Interviewer: The target is a bacterial SCP orthologue domain-containing protein from Bombiscardovia coagulans: MSAIRESDIAEGRRDFLAWRDKAKAQEMTSSKDEERLSINPDLPRQQIAMAIRYSLHMLEIKAPGQGVEVRVSPWAAVKILEGPASDPHNLTPPDVIELEPDVWLRMATGITSWREEKEVGRISAVGERDDLSELLPLV

The starting design is an 89-residue minibinder: DEELFEEFAEYFDDEVIREAFEKVLEIIEEYGAEELAEELAEDLREFLEENGGEIDPFYFKVFLFEVIADIEDDELFDALKEAIDEVFQ

The predicted pose of the binder on its target:
Amino acid sequence: MSAIRESDIAEGRRDFLAWRDKAKAQEMTSSKDEERLSINPDLPRQQIAMAIRYSLHMLEIKAPGQGVEVRVSPWAAVKILEGPASDPHNLTPPDVIELEPDVWLRMATGITSWREEKEVGRISAVGERDDLSELLPLV
Amino acid sequence: DEELFEEFAEYFDDEVIREAFEKVLEIIEEYGAEELAEELAEDLREFLEENGGEIDPFYFKVFLFEVIADIEDDELFDALKEAIDEVFQ
Repeated sequence: MSAIRESDIAEGRRDFLAWRDKAKAQEMTSSKDEERLSINPDLPRQQIAMAIRYSLHMLEIKAPGQGVEVRVSPWAAVKILEGPASDPHNLTPPDVIELEPDVWLRMATGITSWREEKEVGRISAVGERDDLSELLPLV
Repeated sequence: DEELFEEFAEYFDDEVIREAFEKVLEIIEEYGAEELAEELAEDLREFLEENGGEIDPFYFKVFLFEVIADIEDDELFDALKEAIDEVFQ
């Protein structure tokens, strides 16, 4: 299942960048890590959904594969990265990472890092491939 | 409504998916949202064609949210979201 329809990619990019710009503006007035970890610009749900669909599409392009499923519930999921060498045909279910919308968007835009969000318990990961820090940010 | 539910019920072996679909239809009927019902039916036929085997409950949840994401009526959206979230807890 594709994260975003091809006809929606331009809108998704605009919405992702709009989220980023608002988040960066809030980051400029943040004085503590706790403030950065709480950044979640108040955008309409339609724009949030599109920003997530677009950014997961960008992740899929950056790291294509079927080995890890990244879920940003309820809006979208993608499969990325190769399966383990012991399962080269992806015959077993993928490893799963699940993230809240704001958590994903903060990391995708570089407001927070993978490690920062993991340390506060906001990354749900099952499986061997449970660290996407080398792929982020996407901007 | 009941005819729409009957059309699709035989494709749902998973009780969670069936309950989610029932709840969504009940709310659509309550709000008189006939256009949403038609959109749901059309999109569901396409979804089933693409996923014709087993339906993963998580991907069905994503499908439902794709259908309702653009609803202008926030009260209808919130009612649908609450019902779907309750079923998939």

How does it sit?

Designer: Mostly along its fourth helix. Binder Phe58 and Tyr59 lie against target strands around Ala77, and Phe65 against target Pro74 and Trp75. Binder Glu66 pairs with target Arg5, while Ala69, Ile71, Asp74 and Phe77 gather around target Arg45. All structures and binding effects here are computed, not measured.

Interviewer: Does Val62→Lys improve affinity?

Designer: No, predicted affinity is far poorer. The valine, on helix 4, grazes target Pro74, Trp75 and Ala76, and with lysine there is no reliable placement of the binder. That largely nonpolar patch probably accommodates a charge badly.

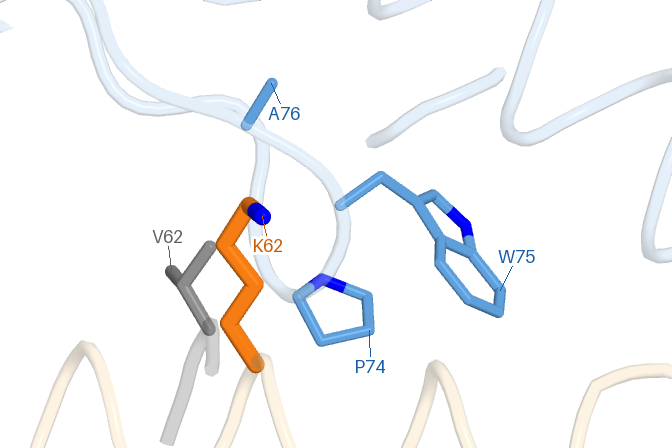
Val62→Lys beside target Pro74, Trp75 and Ala76, with the old side chain gray, the new orange and target residues blue. In every panel, a dashed line is a polar contact in that particular model; only those that persist from model to model count as bonds in the text.

Interviewer: Is binding worse or better with Ala69→Trp?

Designer: Worse, as modelled. At the end of helix 4, tryptophan keeps alanine's backbone hydrogen bond to target Arg45, adds one to Gln46, and packs against Gln46, Ala49, Met50 and Trp75. Binder Lys61 also bonds to target Ser73. These gains don't explain the decline.

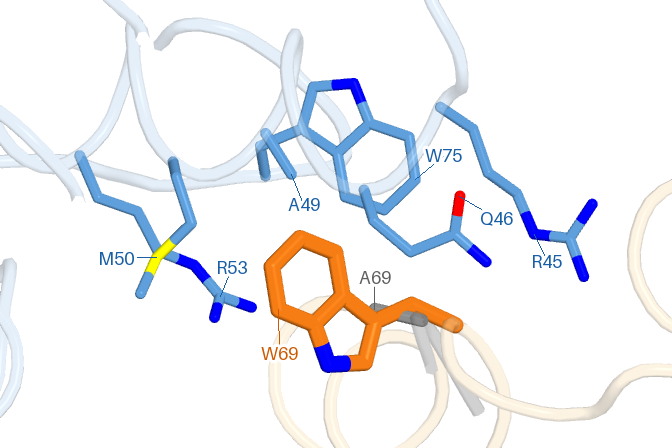
Ala69→Trp with target Arg45, Gln46, Ala49, Met50, Arg53 and Trp75.

Interviewer: Should I worry about Ile68→Arg?

Designer: Yes, binding is predicted to worsen greatly. The helix 4 isoleucine only brushes target Arg45, yet arginine leaves the docking uncertain. Like charges may repel, or the binder may lose internal packing.

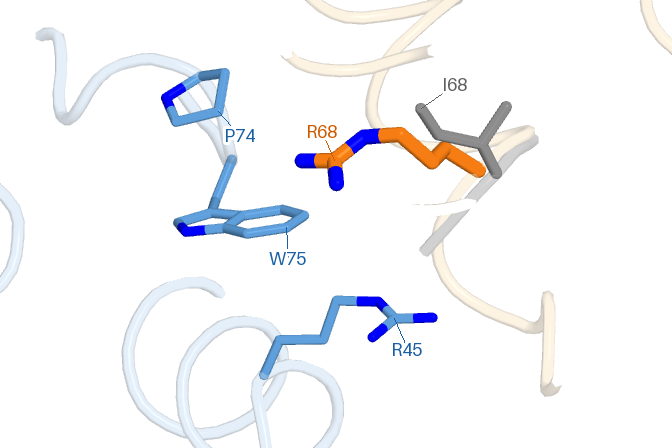
Ile68→Arg laid onto the parent's pose, near target Arg45, Pro74 and Trp75.

Interviewer: Does Asp70→Pro raise affinity?

Designer: Yes, predicted affinity is better, and this becomes the parent. In the loop after helix 4, aspartate hardly meets target Gln46. Proline rests against it, and binder Ala69 gains contact with target Trp75. The ring may steady the loop in a useful shape.

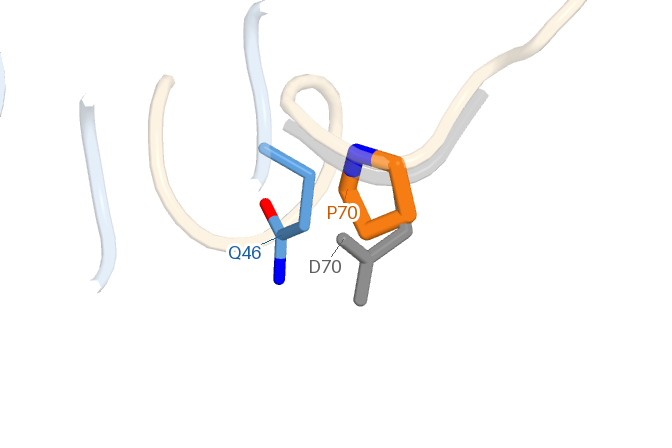
Asp70→Pro beside target Gln46.

Interviewer: Is Phe65→Pro worse or better?

Designer: Far worse in the prediction. Phenylalanine covers target Pro74 and Trp75, whereas the proline design finds no convincing fit. It gives up the aromatic ring and probably distorts helix 4.

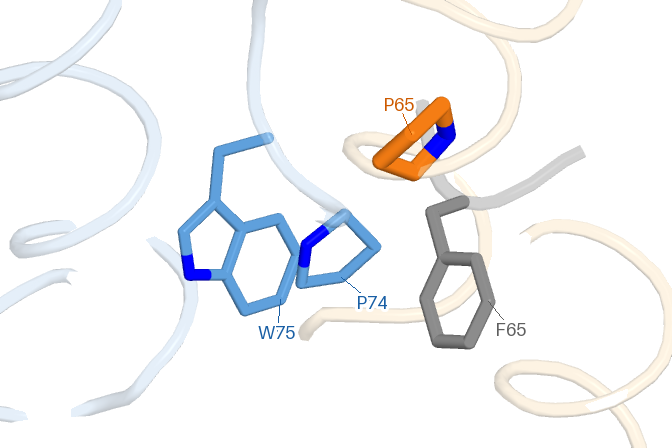
Phe65→Pro beside target Pro74 and Trp75.

Interviewer: I'm worried Glu66→Asn might wreck binding. Should I be?

Designer: No, it is predicted to enhance it, so it carries forward. This helix 4 position trades its salt bridge with target Arg5 for a hydrogen bond to the backbone of target Trp75. Binder Glu46 takes over Arg5, and Ala69 reaches target Gln46. The shorter, neutral amide apparently adds an attachment without leaving Arg5 unpaired.

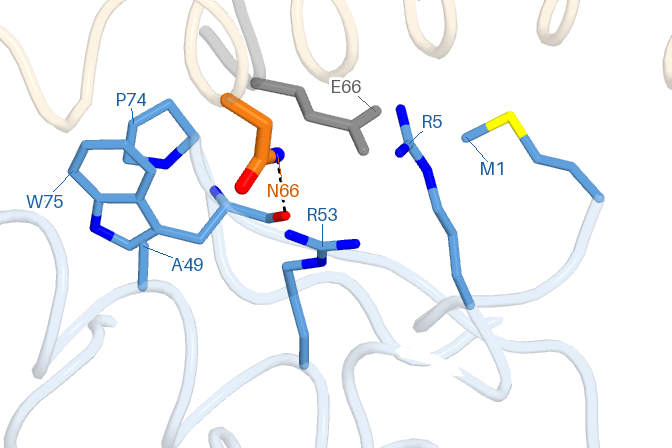
Glu66→Asn with target Met1, Arg5, Ala49, Arg53, Pro74 and Trp75.

Interviewer: Does Phe58→Gln beat the parent's affinity?

Designer: No, computed affinity is poorer. The phenylalanine lies against target Arg71 and Ala77, while glutamine just skims Arg71, and binder Tyr59 loses Ala77 too. A flat ring likely covers these strands better than a flexible amide.

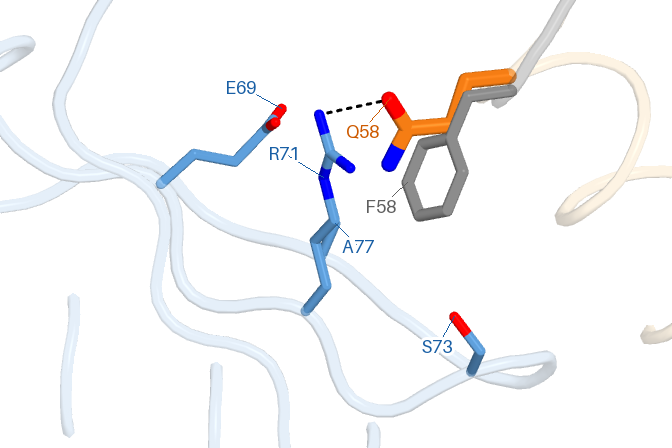
Phe58→Gln with target Glu69, Arg71, Ser73 and Ala77.

Interviewer: Is binding worse or better with Glu46→Gln/Asn66→Tyr/Asp74→Ala?

Designer: Better, by prediction, making this the parent. Tyr66 gives up asparagine's bond to target Trp75, but packs against target Arg5 and Arg53 and hydrogen-bonds to Asp8 and the Arg5 backbone. Binder Phe65 gains a backbone bond to target Arg53, while Ala69 leaves target Gln46. Binder positions 46 and 74, on helices 3 and 5, lose their salt bridges to target Arg5 and Arg45. Tyrosine's ring and hydroxyl plausibly suit this site, but no single change can take the credit.

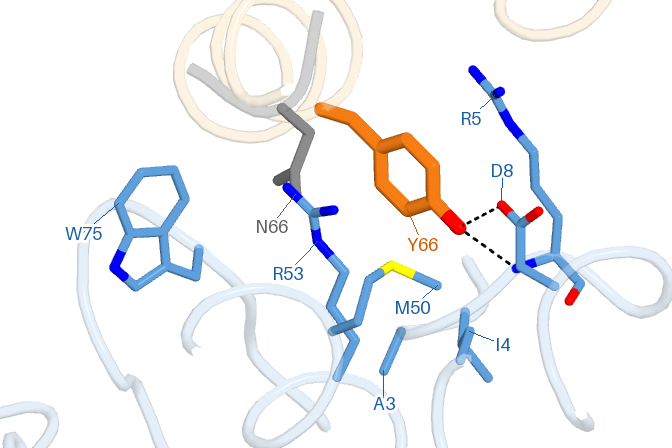
Asn66→Tyr with target Ala3, Ile4, Arg5, Asp8, Met50, Arg53 and Trp75.

Interviewer: Should Phe65→Tyr concern me?

Designer: No, it seems to leave predicted binding about the same, so the parent stays. The backbone bond to target Arg53 goes, but the ring still covers target Pro74 and Trp75. The hydroxyl brings no evident benefit.

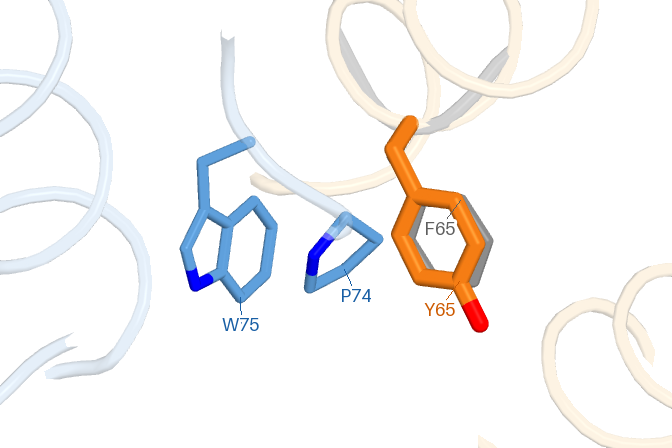
Phe65→Tyr beside target Pro74 and Trp75.

Interviewer: Does Phe65→Leu give better affinity?

Designer: No, modelled affinity drops. Leucine also touches target Pro74 and Trp75 and loses the Arg53 bond. Since tyrosine loses that bond harmlessly, the missing aromatic surface is the likelier cause.

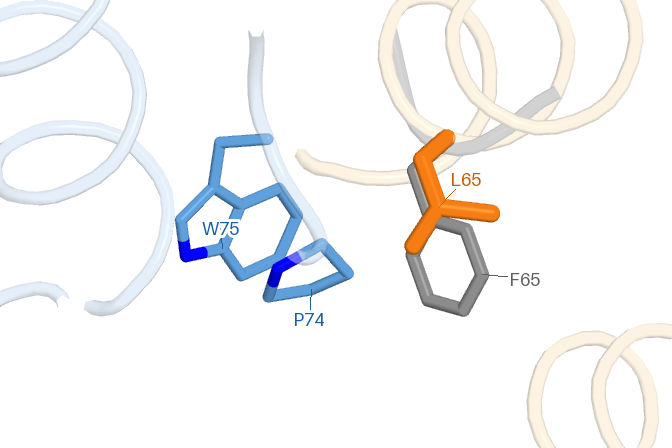
Phe65→Leu beside target Pro74 and Trp75.

Interviewer: Worse or better with Asn51→Met/Tyr66→Trp/Pro70→Thr?

Designer: Much worse, as computed. Trp66 lies against target Met1, Ile4 and Arg5, without tyrosine's hydrogen bonds or its Arg53 contact. Thr70 still meets target Gln46, while position 51, on helix 3, loses its faint touch on target Met1. Binder Phe65 loses its bond to target Arg53, and Ala69 leaves target Trp75. The missing hydroxyl and a looser loop could both contribute.

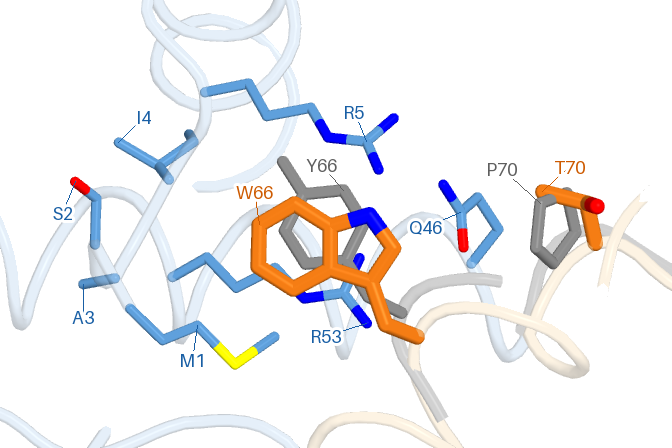
Tyr66→Trp/Pro70→Thr with target Met1, Ser2, Ala3, Ile4, Arg5, Gln46 and Arg53.

Interviewer: Could Tyr59→Phe/Ile71→Met/Phe77→Gln damage binding?

Designer: Yes, it is predicted to suffer badly, and no trustworthy complex emerges. In the parent, Tyr59 packs against target Met1, Glu69 and Ala77 and hydrogen-bonds to Glu69, a bond phenylalanine cannot make. The loop's Ile71 bonds to target Arg45 through its backbone, and Phe77 on helix 5 leans on that arginine. Both ends of the interface change, so the blame can't be assigned.

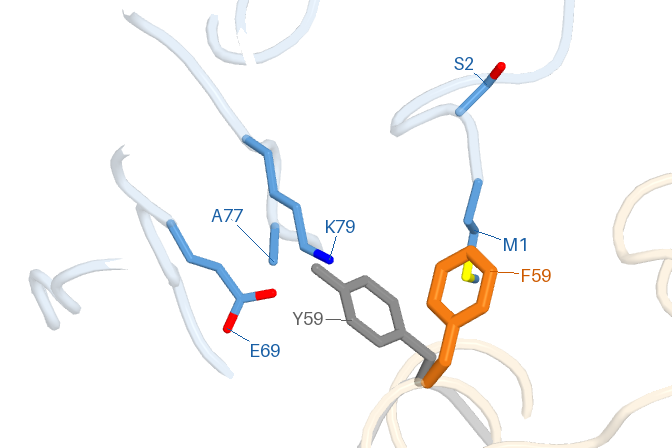
Tyr59→Phe laid onto the parent's pose, with target Met1, Ser2, Glu69, Ala77 and Lys79.

Interviewer: Does Lys61→Arg improve affinity?

Designer: No, predicted affinity is about equal, and lysine stays. It grazes target Pro74 from helix 4, and arginine merely grazes Ser73 as well. This looks like an edge position where either positive side chain serves.

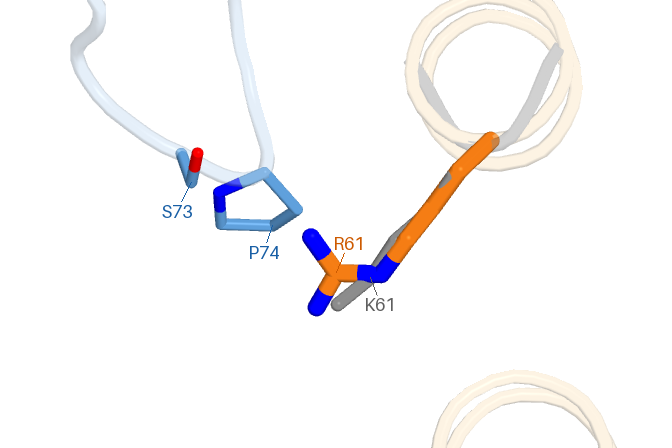
Lys61→Arg beside target Ser73 and Pro74.

Interviewer: Is Ala69→Val worse or better?

Designer: Far worse in the model. Valine keeps the backbone bond to target Arg45 and the Trp75 contact, adding packing against Arg45, Gln46 and Ala49, but binder Phe65 loses its bond to target Arg53. Both larger residues tried here do worse, suggesting a close fit. Valine's branching also suits helices poorly, which may explain its steeper fall.

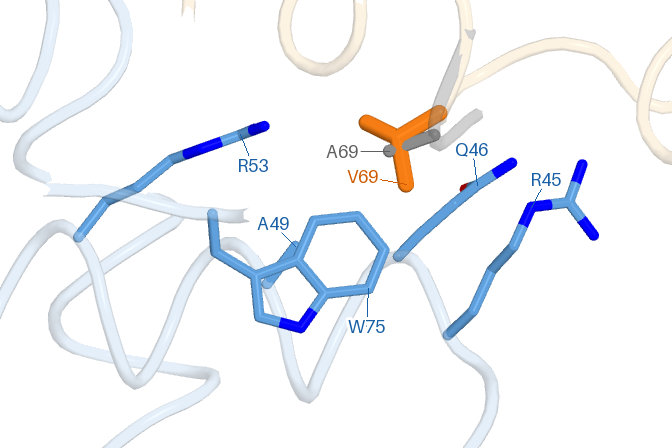
Ala69→Val with target Arg45, Gln46, Ala49, Arg53 and Trp75.

Interviewer: Should I be uneasy about Phe47→Leu/Tyr59→His/Tyr66→Thr?

Designer: Yes, binding is expected to weaken sharply. Leu47, on helix 3, still touches target Met1. His59 keeps Met1 and the bond to target Glu69, but stops packing against Glu69 and Ala77. Thr66 retains only target Arg53, and binder Phe65 loses its bond there. Smaller side chains probably cover too little, though their effects can't be separated.

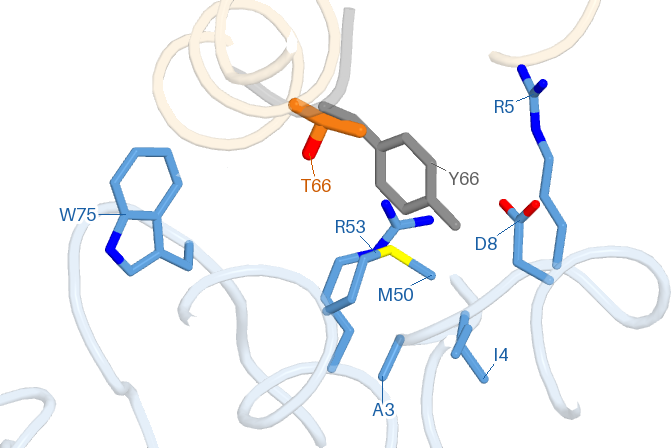
Tyr66→Thr with target Ala3, Ile4, Arg5, Asp8, Met50, Arg53 and Trp75.

Interviewer: Does Val62→Glu give better affinity?

Designer: No, predicted affinity is poorer. Where valine touches only lightly, glutamate presses on target Ala76 and Ala77 and bonds to the Ala77 backbone. Binder Phe58 gains contact with target Glu69, but Tyr59 loses its Glu69 bond and its Ala77 packing. Given the lysine result, either charge seems unwelcome here.

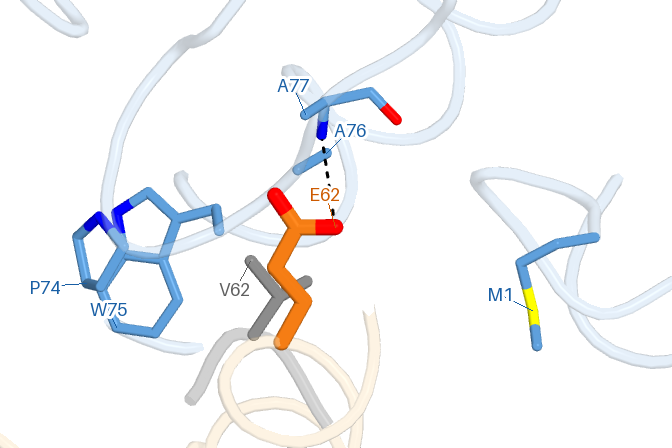
Val62→Glu with target Met1, Pro74, Trp75, Ala76 and Ala77.

Interviewer: Which design is best overall?

Designer: The one carrying Glu46→Gln/Glu66→Tyr/Asp70→Pro/Asp74→Ala: DEELFEEFAEYFDDEVIREAFEKVLEIIEEYGAEELAEELAEDLRQFLEENGGEIDPFYFKVFLFYVIAPIEDAELFDALKEAIDEVFQ

It is predicted to bind far better than the start, with a confidently modelled interface in which binder Asp43 pairs with target Arg5.

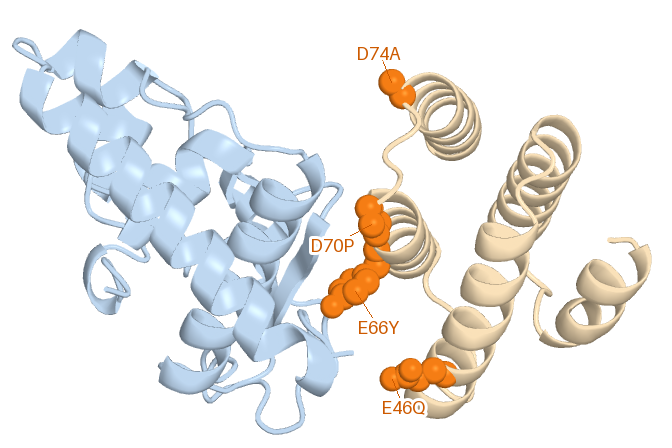
The final complex, with the target pale blue, the binder pale orange and side chains differing from the start as orange spheres.

Interviewer: What does this target want from a binder?

Designer: The predictions favor aromatic rings along helix 4: Phe58 against target Arg71 and Ala77, and phenylalanine or tyrosine at 65 over target Pro74 and Trp75. They also favor Tyr59 reaching target Glu69 and Tyr66 reaching target Arg5, Asp8 and Arg53, though that evidence comes from combined changes. Beside these, they favor a small Ala69, proline at 70, and nonpolar Val62 and Ile68. The best design also keeps Phe47 on target Met1, and Ile71 and Phe77 at target Arg45.

They argue against charge at binder position 62, arginine at 68, proline or leucine at 65, glutamine at 58 and extra bulk at 69. Some salt bridges prove replaceable, and added contacts alone don't ensure better predicted binding.